# Mutating a minibinder against a STAS domain-containing protein from Enorma

Target sequence: MEEAGLDVRVVDGAPTARIALSGRLDTVSAPAFQEQALSLVADATTFVLDCSELSYLSSAGLRTLLLIHKRLMAKGARLALDGVVSSVRDVLDLTGFSGIFDVLG

Starting binder, 89 residues: QRRKKYLRASRETYLEIFEEAVDADMPDSVSNAIFDLLTEAALKSSKDSPYVLIPLEKFEELVKNNPEAKEFFSEFLDEKFEVVEEEEN

Backbone model:
């Protein structure tokens, strides 16, 4: 596995999608993650990102999460974030995105 | 030490800008630049404040370099932002 800064693992693909993230969701990693995540949105009734090993979330990462969430809302679903660590949680709180997503735990 | 100018927005307006920017018809690079500016402004603002302050100088550089951003923000500047001065260090 290449050290590209983010590892994306589909834990469960349908209909209760769960994707585990490890590393950094930033400008470099966001495009590939976005493509993978959006490919799962069409069949998802629930969509959970396991963020327990996500150590960094940039503005580009926030943009990607918001896009995924809006696509889910169009079909009556919501984006849930599980296991968010304090450094990422701080970003979500300060930007107000913790009020938009379902931040679990 | 001199006074600096900022665009001041409520946190509600601020979130609205993110939501509109992600849907706007603009290149991904421009949308990302908007997210960069707004995210940095939020992280530097006091979390107890009901407002976010966007450095005017950085905003002006963004719109100077990105015509799509200039057009996007033209709908916000007259009604949703206030230009304020704040003392710096």
């Amino acid at each position: 596995m290449e050290e590209a800064g983010l590892d994306v693992r589909v834990v469960d693909g349908a209909p209760t999608a769960r994707i585990a993230l490890s590393g950094r969701l930033d400008t470099v990693s966001a495009p590939a993650f976005q493509e993978q995540a959006l490919s799962l949105v069409a069949d998802a009734t629930t969509f959970v990102l396991d963020c327990s090993e996500l150590s960094y979330l940039s503005s580009a990462g926030l943009r990607t999460l918001l896009l995924i969430h809006k696509r889910l809302m169009a079909k009556g679903a919501r984006l849930a974030l599980d296991g968010v660590v304090s450094s990422v949680r701080d970003v979500l709180d300060l930007t107000g995105f913790s009020g938009i997503f379902d931040v679990l735990g | 030490q001199r006074r600096k100018k900022y665009l001041r927005a409520s946190r509600e307006t601020y979130l609205e800008i993110f939501e509109e920017a992600v849907d706007a018809d603009m290149p991904d690079s421009v949308s990302n630049a908007i997210f960069d500016l707004l995210t940095e402004a939020a992280l530097k603002s006091s979390k107890d404040s009901p407002y976010v302050l966007i450095p005017l100088e950085k905003f002006e550089e963004l719109v100077k370099n990105n015509p799509e951003a200039k057009e996007f923000f033209s709908e916000f500047l007259d009604e949703k932002f206030e230009v304020v001065e704040e003392e710096e260090n």

The site on this STAS domain-containing protein is mostly helical. The target offers a hydrophobic surface that includes Leu62, Leu66, Leu67, Leu94 and Phe97, with polar groups at Ser59 and Thr95 and positive charges at Arg63 and Lys70.

From helix 1 of the binder, Leu15, Phe18, Glu19 and Val22 lie against that surface, Arg11 hydrogen-bonds to the backbone of target Leu94, and Asp23 forms a salt bridge with target Lys70. From helix 2, Phe35, Thr39, Ala42 and Leu43 add packing, Asp28 and Ser31 engage target Arg63, and Asp36 hydrogen-bonds to target Ser59.

All structures here are models, and every binding effect is predicted from them rather than measured. Each mutant is built on and compared with the incumbent, the best design so far.

## D23W and N32W

Binder Asp23 pairs with target Lys70, while binder Asn32 only grazes target Ala60 and Arg63. Making both tryptophan is predicted to impair binding.

The pose shifts, with binder Trp23 on target Met73 and binder Trp32 on target Arg63, Leu66 and Leu67. The salt bridge disappears, and binder Leu15 leaves target Gly96 and Phe97. The added bulk apparently fails to repay those losses.

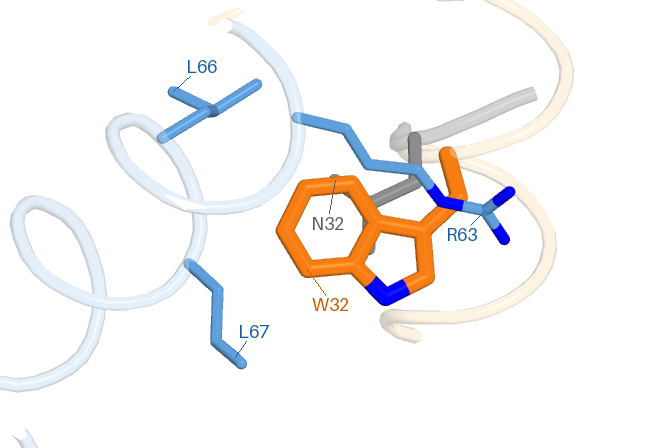
N32W beside target Arg63, Leu66 and Leu67 (blue), with the old side chain gray, the new one orange and the old binder superposed on the new pose. The close-ups each come from a single predicted structure, whose polar contacts are dashed; a bond that most other predictions lack is treated as absent in the text.

## F18L, E19Q and S31Q

Binder Phe18 rests on target Phe97. Binder Glu19 touches target Leu66 and makes a backbone hydrogen bond to target Lys70, while binder Ser31 bonds to target Arg63. With these mutations, the binder likely ranks below the incumbent in predicted binding.

The pose moves. Binder Leu18 meets target Gly96, Phe97 and Ile100, Gln19 nearly disengages, and Gln31 bonds to target Lys70 instead of Arg63. Binder Leu15 and Val22 both lose packing. The rearrangement may matter more than any single side chain.

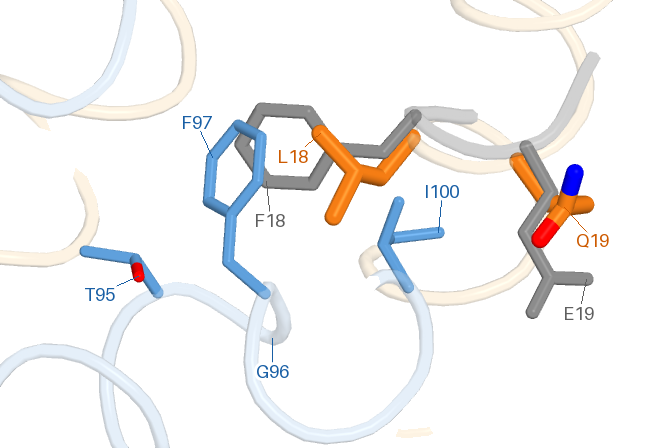
F18L and E19Q near target Thr95, Gly96, Phe97 and Ile100, with the old binder superposed on the new pose.

## E19Q and D36E

Binder Glu19 contacts target Leu66 and Lys70, and binder Asp36 hydrogen-bonds to target Ser59. Introducing E19Q and D36E is expected to leave binding intact, and the incumbent stays.

Binder Gln19 still leans on target Leu66, but the hydrogen bonds at both positions are gone. Neither seems essential.

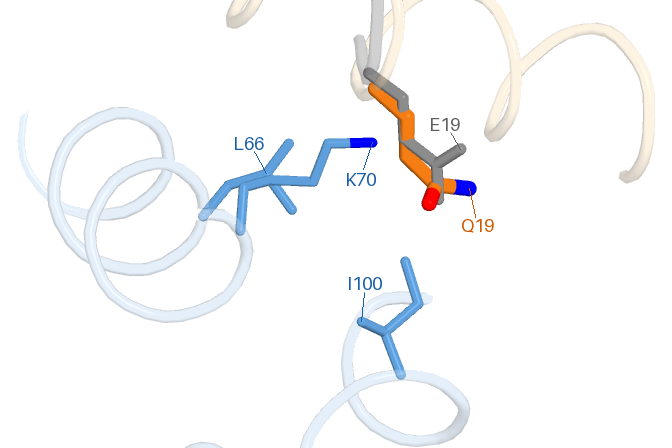
E19Q beside target Leu66, Lys70 and Ile100.

## N32Q and F35Y

Binder Asn32 hardly reaches the target, whereas Phe35 sits against target Ser59, Leu62, Arg63 and Leu66. This pair probably makes no difference to modelled binding.

Binder Gln32 gains a hydrogen bond to target Ser59 and packing against Ala60, while binder Tyr35 keeps only target Leu62 and Arg63. Gains and losses may cancel.

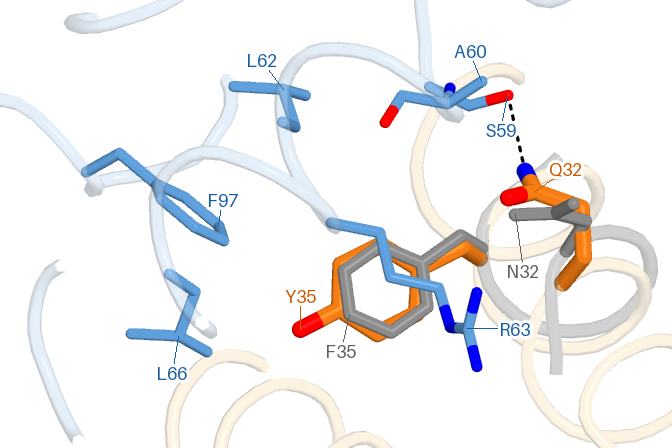
F35Y and N32Q among target Ser59, Ala60, Leu62, Arg63, Leu66 and Phe97.

## E19G and D36S

These mutations shorten binder Glu19, which lies on target Leu66, and binder Asp36, the partner of target Ser59. With both, the binder is predicted to rank below the incumbent.

Binder Gly19 keeps the backbone bond to target Lys70 but has no side chain to pack, and binder Ser36 loses its hydrogen bond. That loss was tolerated with Glu36, so glycine is the likelier culprit, especially as it also tends to destabilize helices.

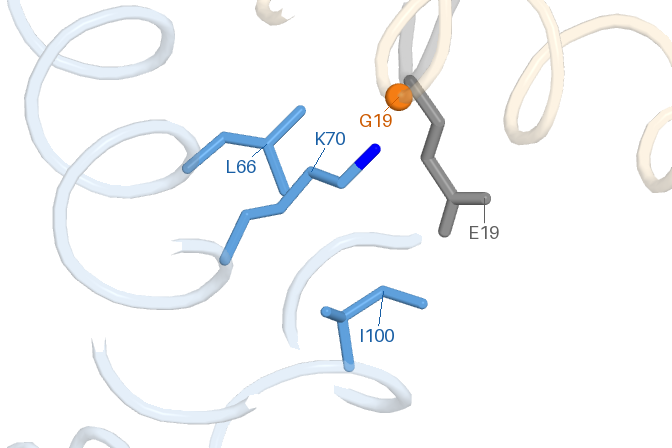
E19G beside target Leu66, Lys70 and Ile100.

## F18L, E19Q and T39V

Binder Phe18 touches target Phe97, binder Glu19 target Leu66 and Lys70, and binder Thr39 target Ser59 and Leu62. Introducing all three mutations is expected to leave binding about the same.

The pose shifts much as it did when S31Q accompanied F18L and E19Q, but now binder Val39 reaches target Phe97. Either that hydrophobic contact or the retained binder Ser31 could explain why this combination is tolerated.

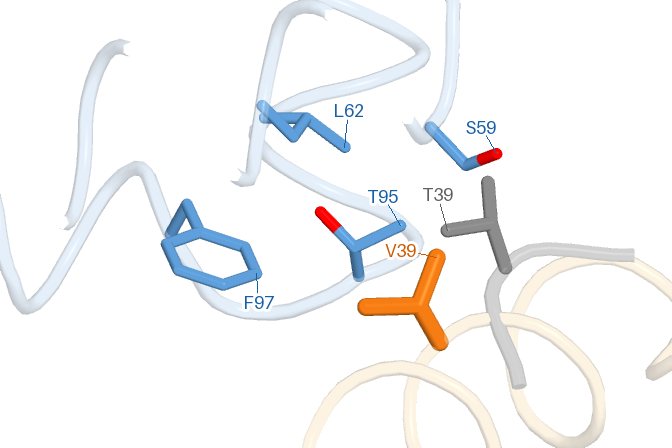
T39V near target Ser59, Leu62, Thr95 and Phe97.

## A42R and L43P

Late in helix 2, binder Ala42 touches target Thr95 and binder Leu43 touches target Leu94. A42R with L43P probably makes no difference to computed binding.

Binder Arg42 finds no lasting partner, but Pro43 stays against target Leu94, and binder Tyr14 and Phe18 pick up target Thr95. Those contacts may compensate, and proline may do less harm this near the helix end.

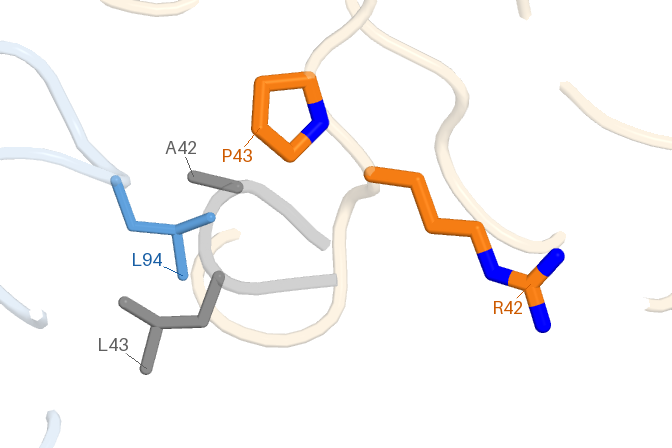
L43P and A42R near target Leu94, with the old binder superposed on the new pose.

## L15N, D36E and T39F

Binder Leu15 covers target Gly96 and Phe97. Binder Asp36 and Thr39 both meet target Ser59, with Thr39 also on target Leu62. With these mutations, predicted binding falls far below the incumbent's.

Binder Asn15 merely brushes target Ile100. Binder Glu36 keeps the hydrogen bond, and Phe39 spreads over target Ser58, Ser59, Leu62, Val91 and Thr95. Losing the leucine's hydrophobic cover is a plausible cause, although the large ring could also crowd the interface.

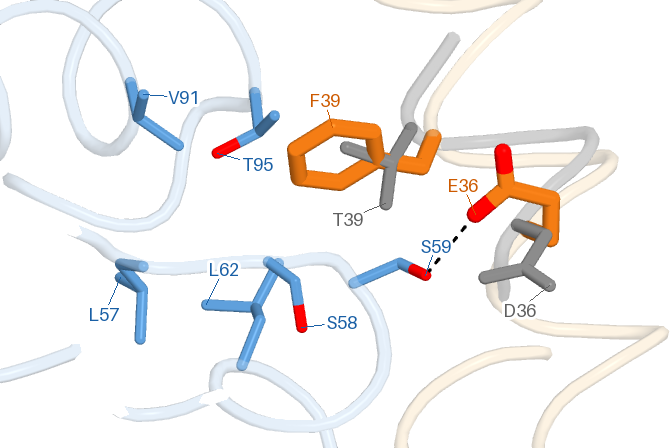
T39F and D36E among target Leu57, Ser58, Ser59, Leu62, Val91 and Thr95.

## Y14A and L77E

Binder Tyr14, in helix 1, just skims target Thr95, and binder Leu77 lies in a loop with no stable target contact. Introducing Y14A and L77E is predicted to raise binding, so this mutant becomes the incumbent.

Neither new residue holds the target, but binder Leu15 gains packing against target Ile100. Removing the tyrosine may let helix 1 settle differently, though the two mutations cannot be separated here.

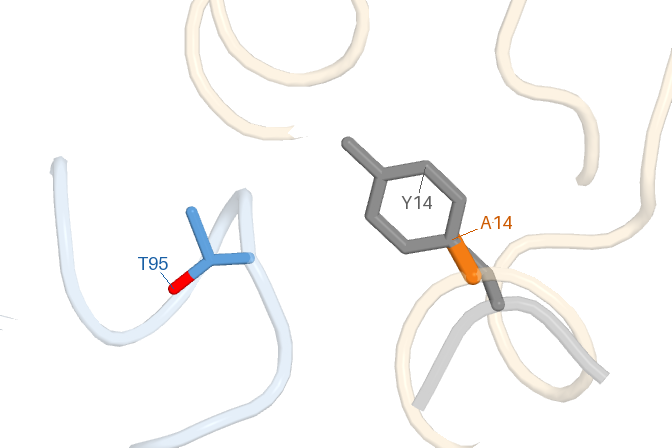
Y14A beside target Thr95.

## L15V, V22I and F35M

Binder Leu15 now touches target Gly96 and Ile100, binder Val22 target Leu66, Leu67 and Lys70, and binder Phe35 target Arg63. The three mutations are predicted to impair binding severely.

All three new side chains still pack, but binder Ile22 trades target Lys70 for Arg63, binder Glu19 loses its bond to that lysine, and binder Thr39 leaves target Leu62. These changes hardly explain so large a drop. Shape may matter, as may valine's weaker helix preference at position 15.

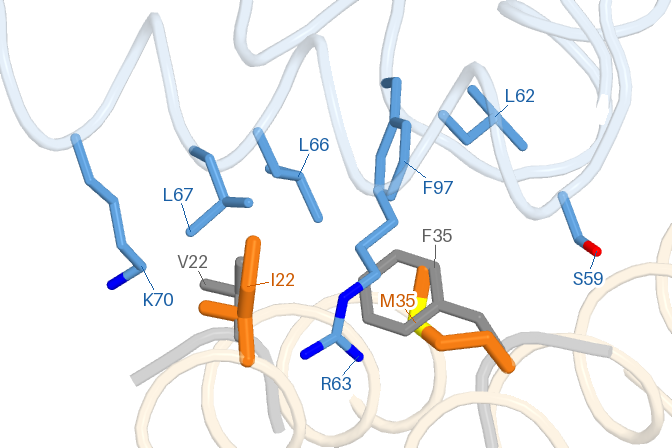
V22I and F35M among target Ser59, Leu62, Arg63, Leu66, Leu67, Lys70 and Phe97.

## T13I and E68A

Neither binder Thr13, in helix 1, nor Glu68, in helix 4, keeps contact with the target. With T13I and E68A, the binder is expected to rank alongside the incumbent.

The replacements also stay clear of the target, which presumably explains the indifference.

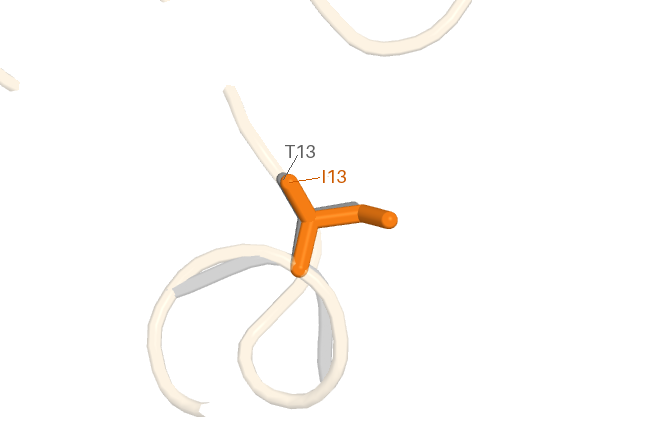
T13I, with no target residue close enough to draw.

## R11M, D28W and L43V

Binder Arg11 bonds to the backbone of target Leu94, binder Asp28 pairs with target Arg63, and binder Leu43 rests on target Val91 and Leu94. Introducing these mutations is predicted to lower binding.

Binder Met11 and Val43 make only glancing contact. Binder Trp28 lies against target Pro31, Gln34 and Arg63 but cannot form a salt bridge. The lost polar bonds and thinner packing could each contribute.

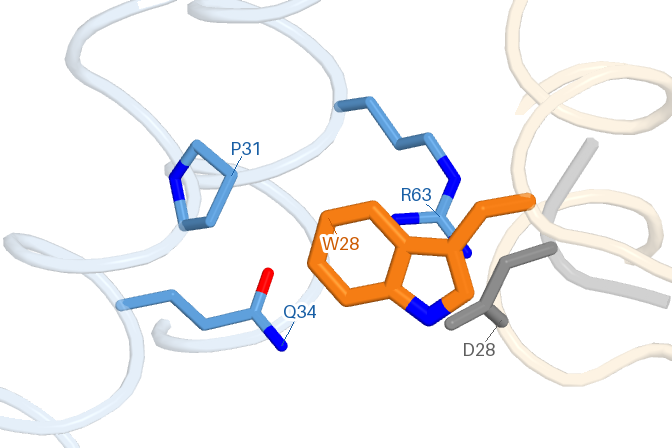
D28W beside target Pro31, Gln34 and Arg63.

## T39V, V63L and E71D

Binder Thr39 touches target Ser59 and Leu62, while binder Val63 (helix 3) and Glu71 (helix 4) are off the interface. These mutations probably make no difference to modelled binding.

Binder Val39 keeps the threonine's partners and adds target Thr95, and the other two remain uninvolved. Valine is about threonine's size, so the hydroxyl appears dispensable.

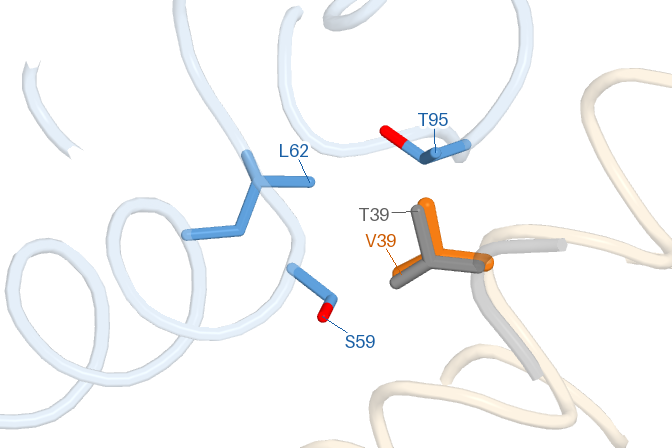
T39V beside target Ser59, Leu62 and Thr95.

## R3L, E19Q and S31Q

Binder Arg3, in strand 1, has no regular target partner. Binder Glu19 contacts target Lys70 and Ile100, and binder Ser31 bonds to target Arg63. With these mutations, the binder is predicted to rank above the incumbent, and all three are carried forward.

Binder Gln19 lies across target Leu66 and Ile100. Binder Gln31 keeps the bond to target Arg63, which also gains a hydrogen bond from binder Asn32 and packing from binder Asp28. A neutral amide may suit the hydrophobic patch, and the fuller network around the arginine may help. The same glutamines fared worse alongside F18L and Tyr14 in a shifted pose, so context seems to matter, and a contribution from R3L cannot be excluded.

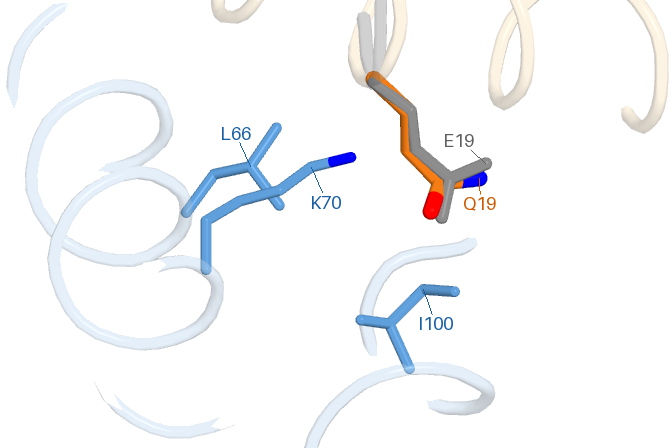
E19Q near target Leu66, Lys70 and Ile100.

## A14Y, Q19E and Q31S

Binder Ala14 makes no stable contact, Gln19 lies on target Leu66 and Ile100, and binder Gln31 holds target Arg63. Restoring the starting residues at all three positions is predicted to impair binding greatly.

Binder Tyr14 again skims target Thr95, binder Glu19 exchanges target Ile100 for the backbone bond to target Lys70, and binder Ser31 still bonds to the arginine. The contacts alone do not explain the size of the effect. Since R3L and L77E remain, the earlier gains seem to depend on the reverted positions as a group.

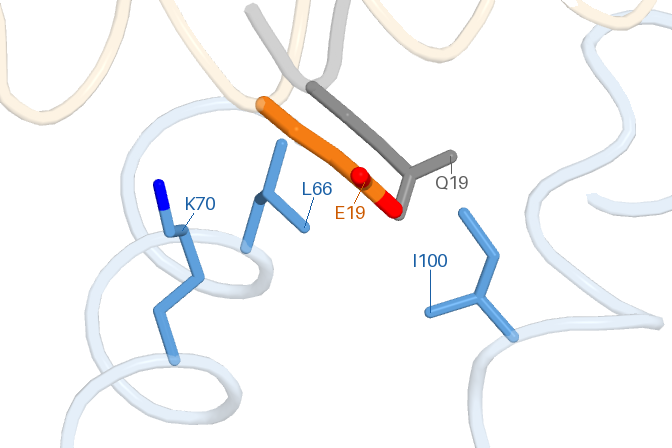
Q19E near target Leu66, Lys70 and Ile100.

## D36R and T39A

Binder Asp36 hydrogen-bonds to target Ser59, and binder Thr39 rests on target Ser59 and Leu62. Introducing D36R and T39A is expected to leave binding intact, and the incumbent stays.

Binder Arg36 scarcely reaches the serine, while Ala39 keeps it but loses target Leu62. This part of the interface appears forgiving.

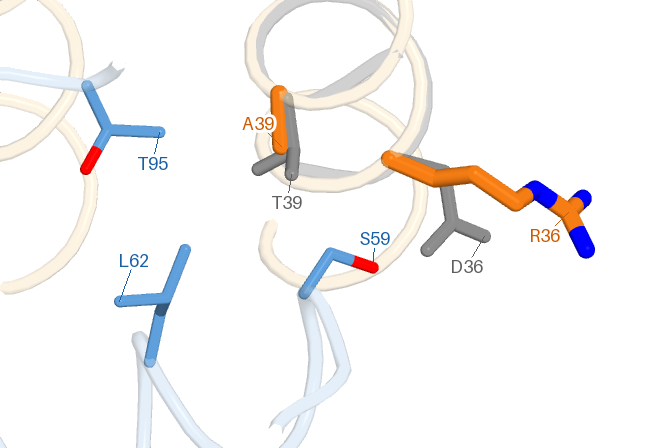
T39A and D36R near target Ser59, Leu62 and Thr95.

## The resulting design and what the target wants

The best design carries R3L, Y14A, E19Q, S31Q and L77E, and its predicted binding ranks far above the start's, with a confidently modelled interface.

Final sequence: QRLKKYLRASRETALEIFQEAVDADMPDSVQNAIFDLLTEAALKSSKDSPYVLIPLEKFEELVKNNPEAKEFFSEFEDEKFEVVEEEEN

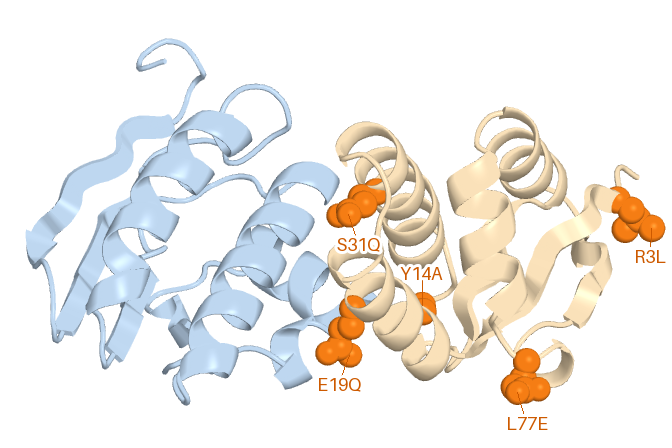
The whole final complex, with the target pale blue, the binder pale orange and side chains that differ from the start as orange spheres.

The predictions favor a hydrophobic stripe on binder helix 1, with Leu15 and Phe18 at target Phe97 and binder Val22 at target Leu66 and Leu67. From helix 2, an aromatic residue at 35 suits target Leu62 and Arg63. They also favor, as a set, a small residue at binder position 14, a neutral glutamine at 19 over target Leu66 and Ile100, and a glutamine at 31 joining binder Asp28 and Asn32 around target Arg63.

Binder Asp23 and Asp28 look worth keeping opposite the target's positive charges, as does binder Arg11 at the backbone of target Leu94. Binder positions 36, 42 and 43 seem more permissive, and 39 accepts threonine, valine or alanine.

The predictions disfavor combinations that replace the salt bridges with tryptophan, shorten binder Leu15, put glycine at 19 or phenylalanine at 39, or reshape positions 15, 22 and 35 together. Every mutant carried several mutations, so each preference at a single position remains an inference.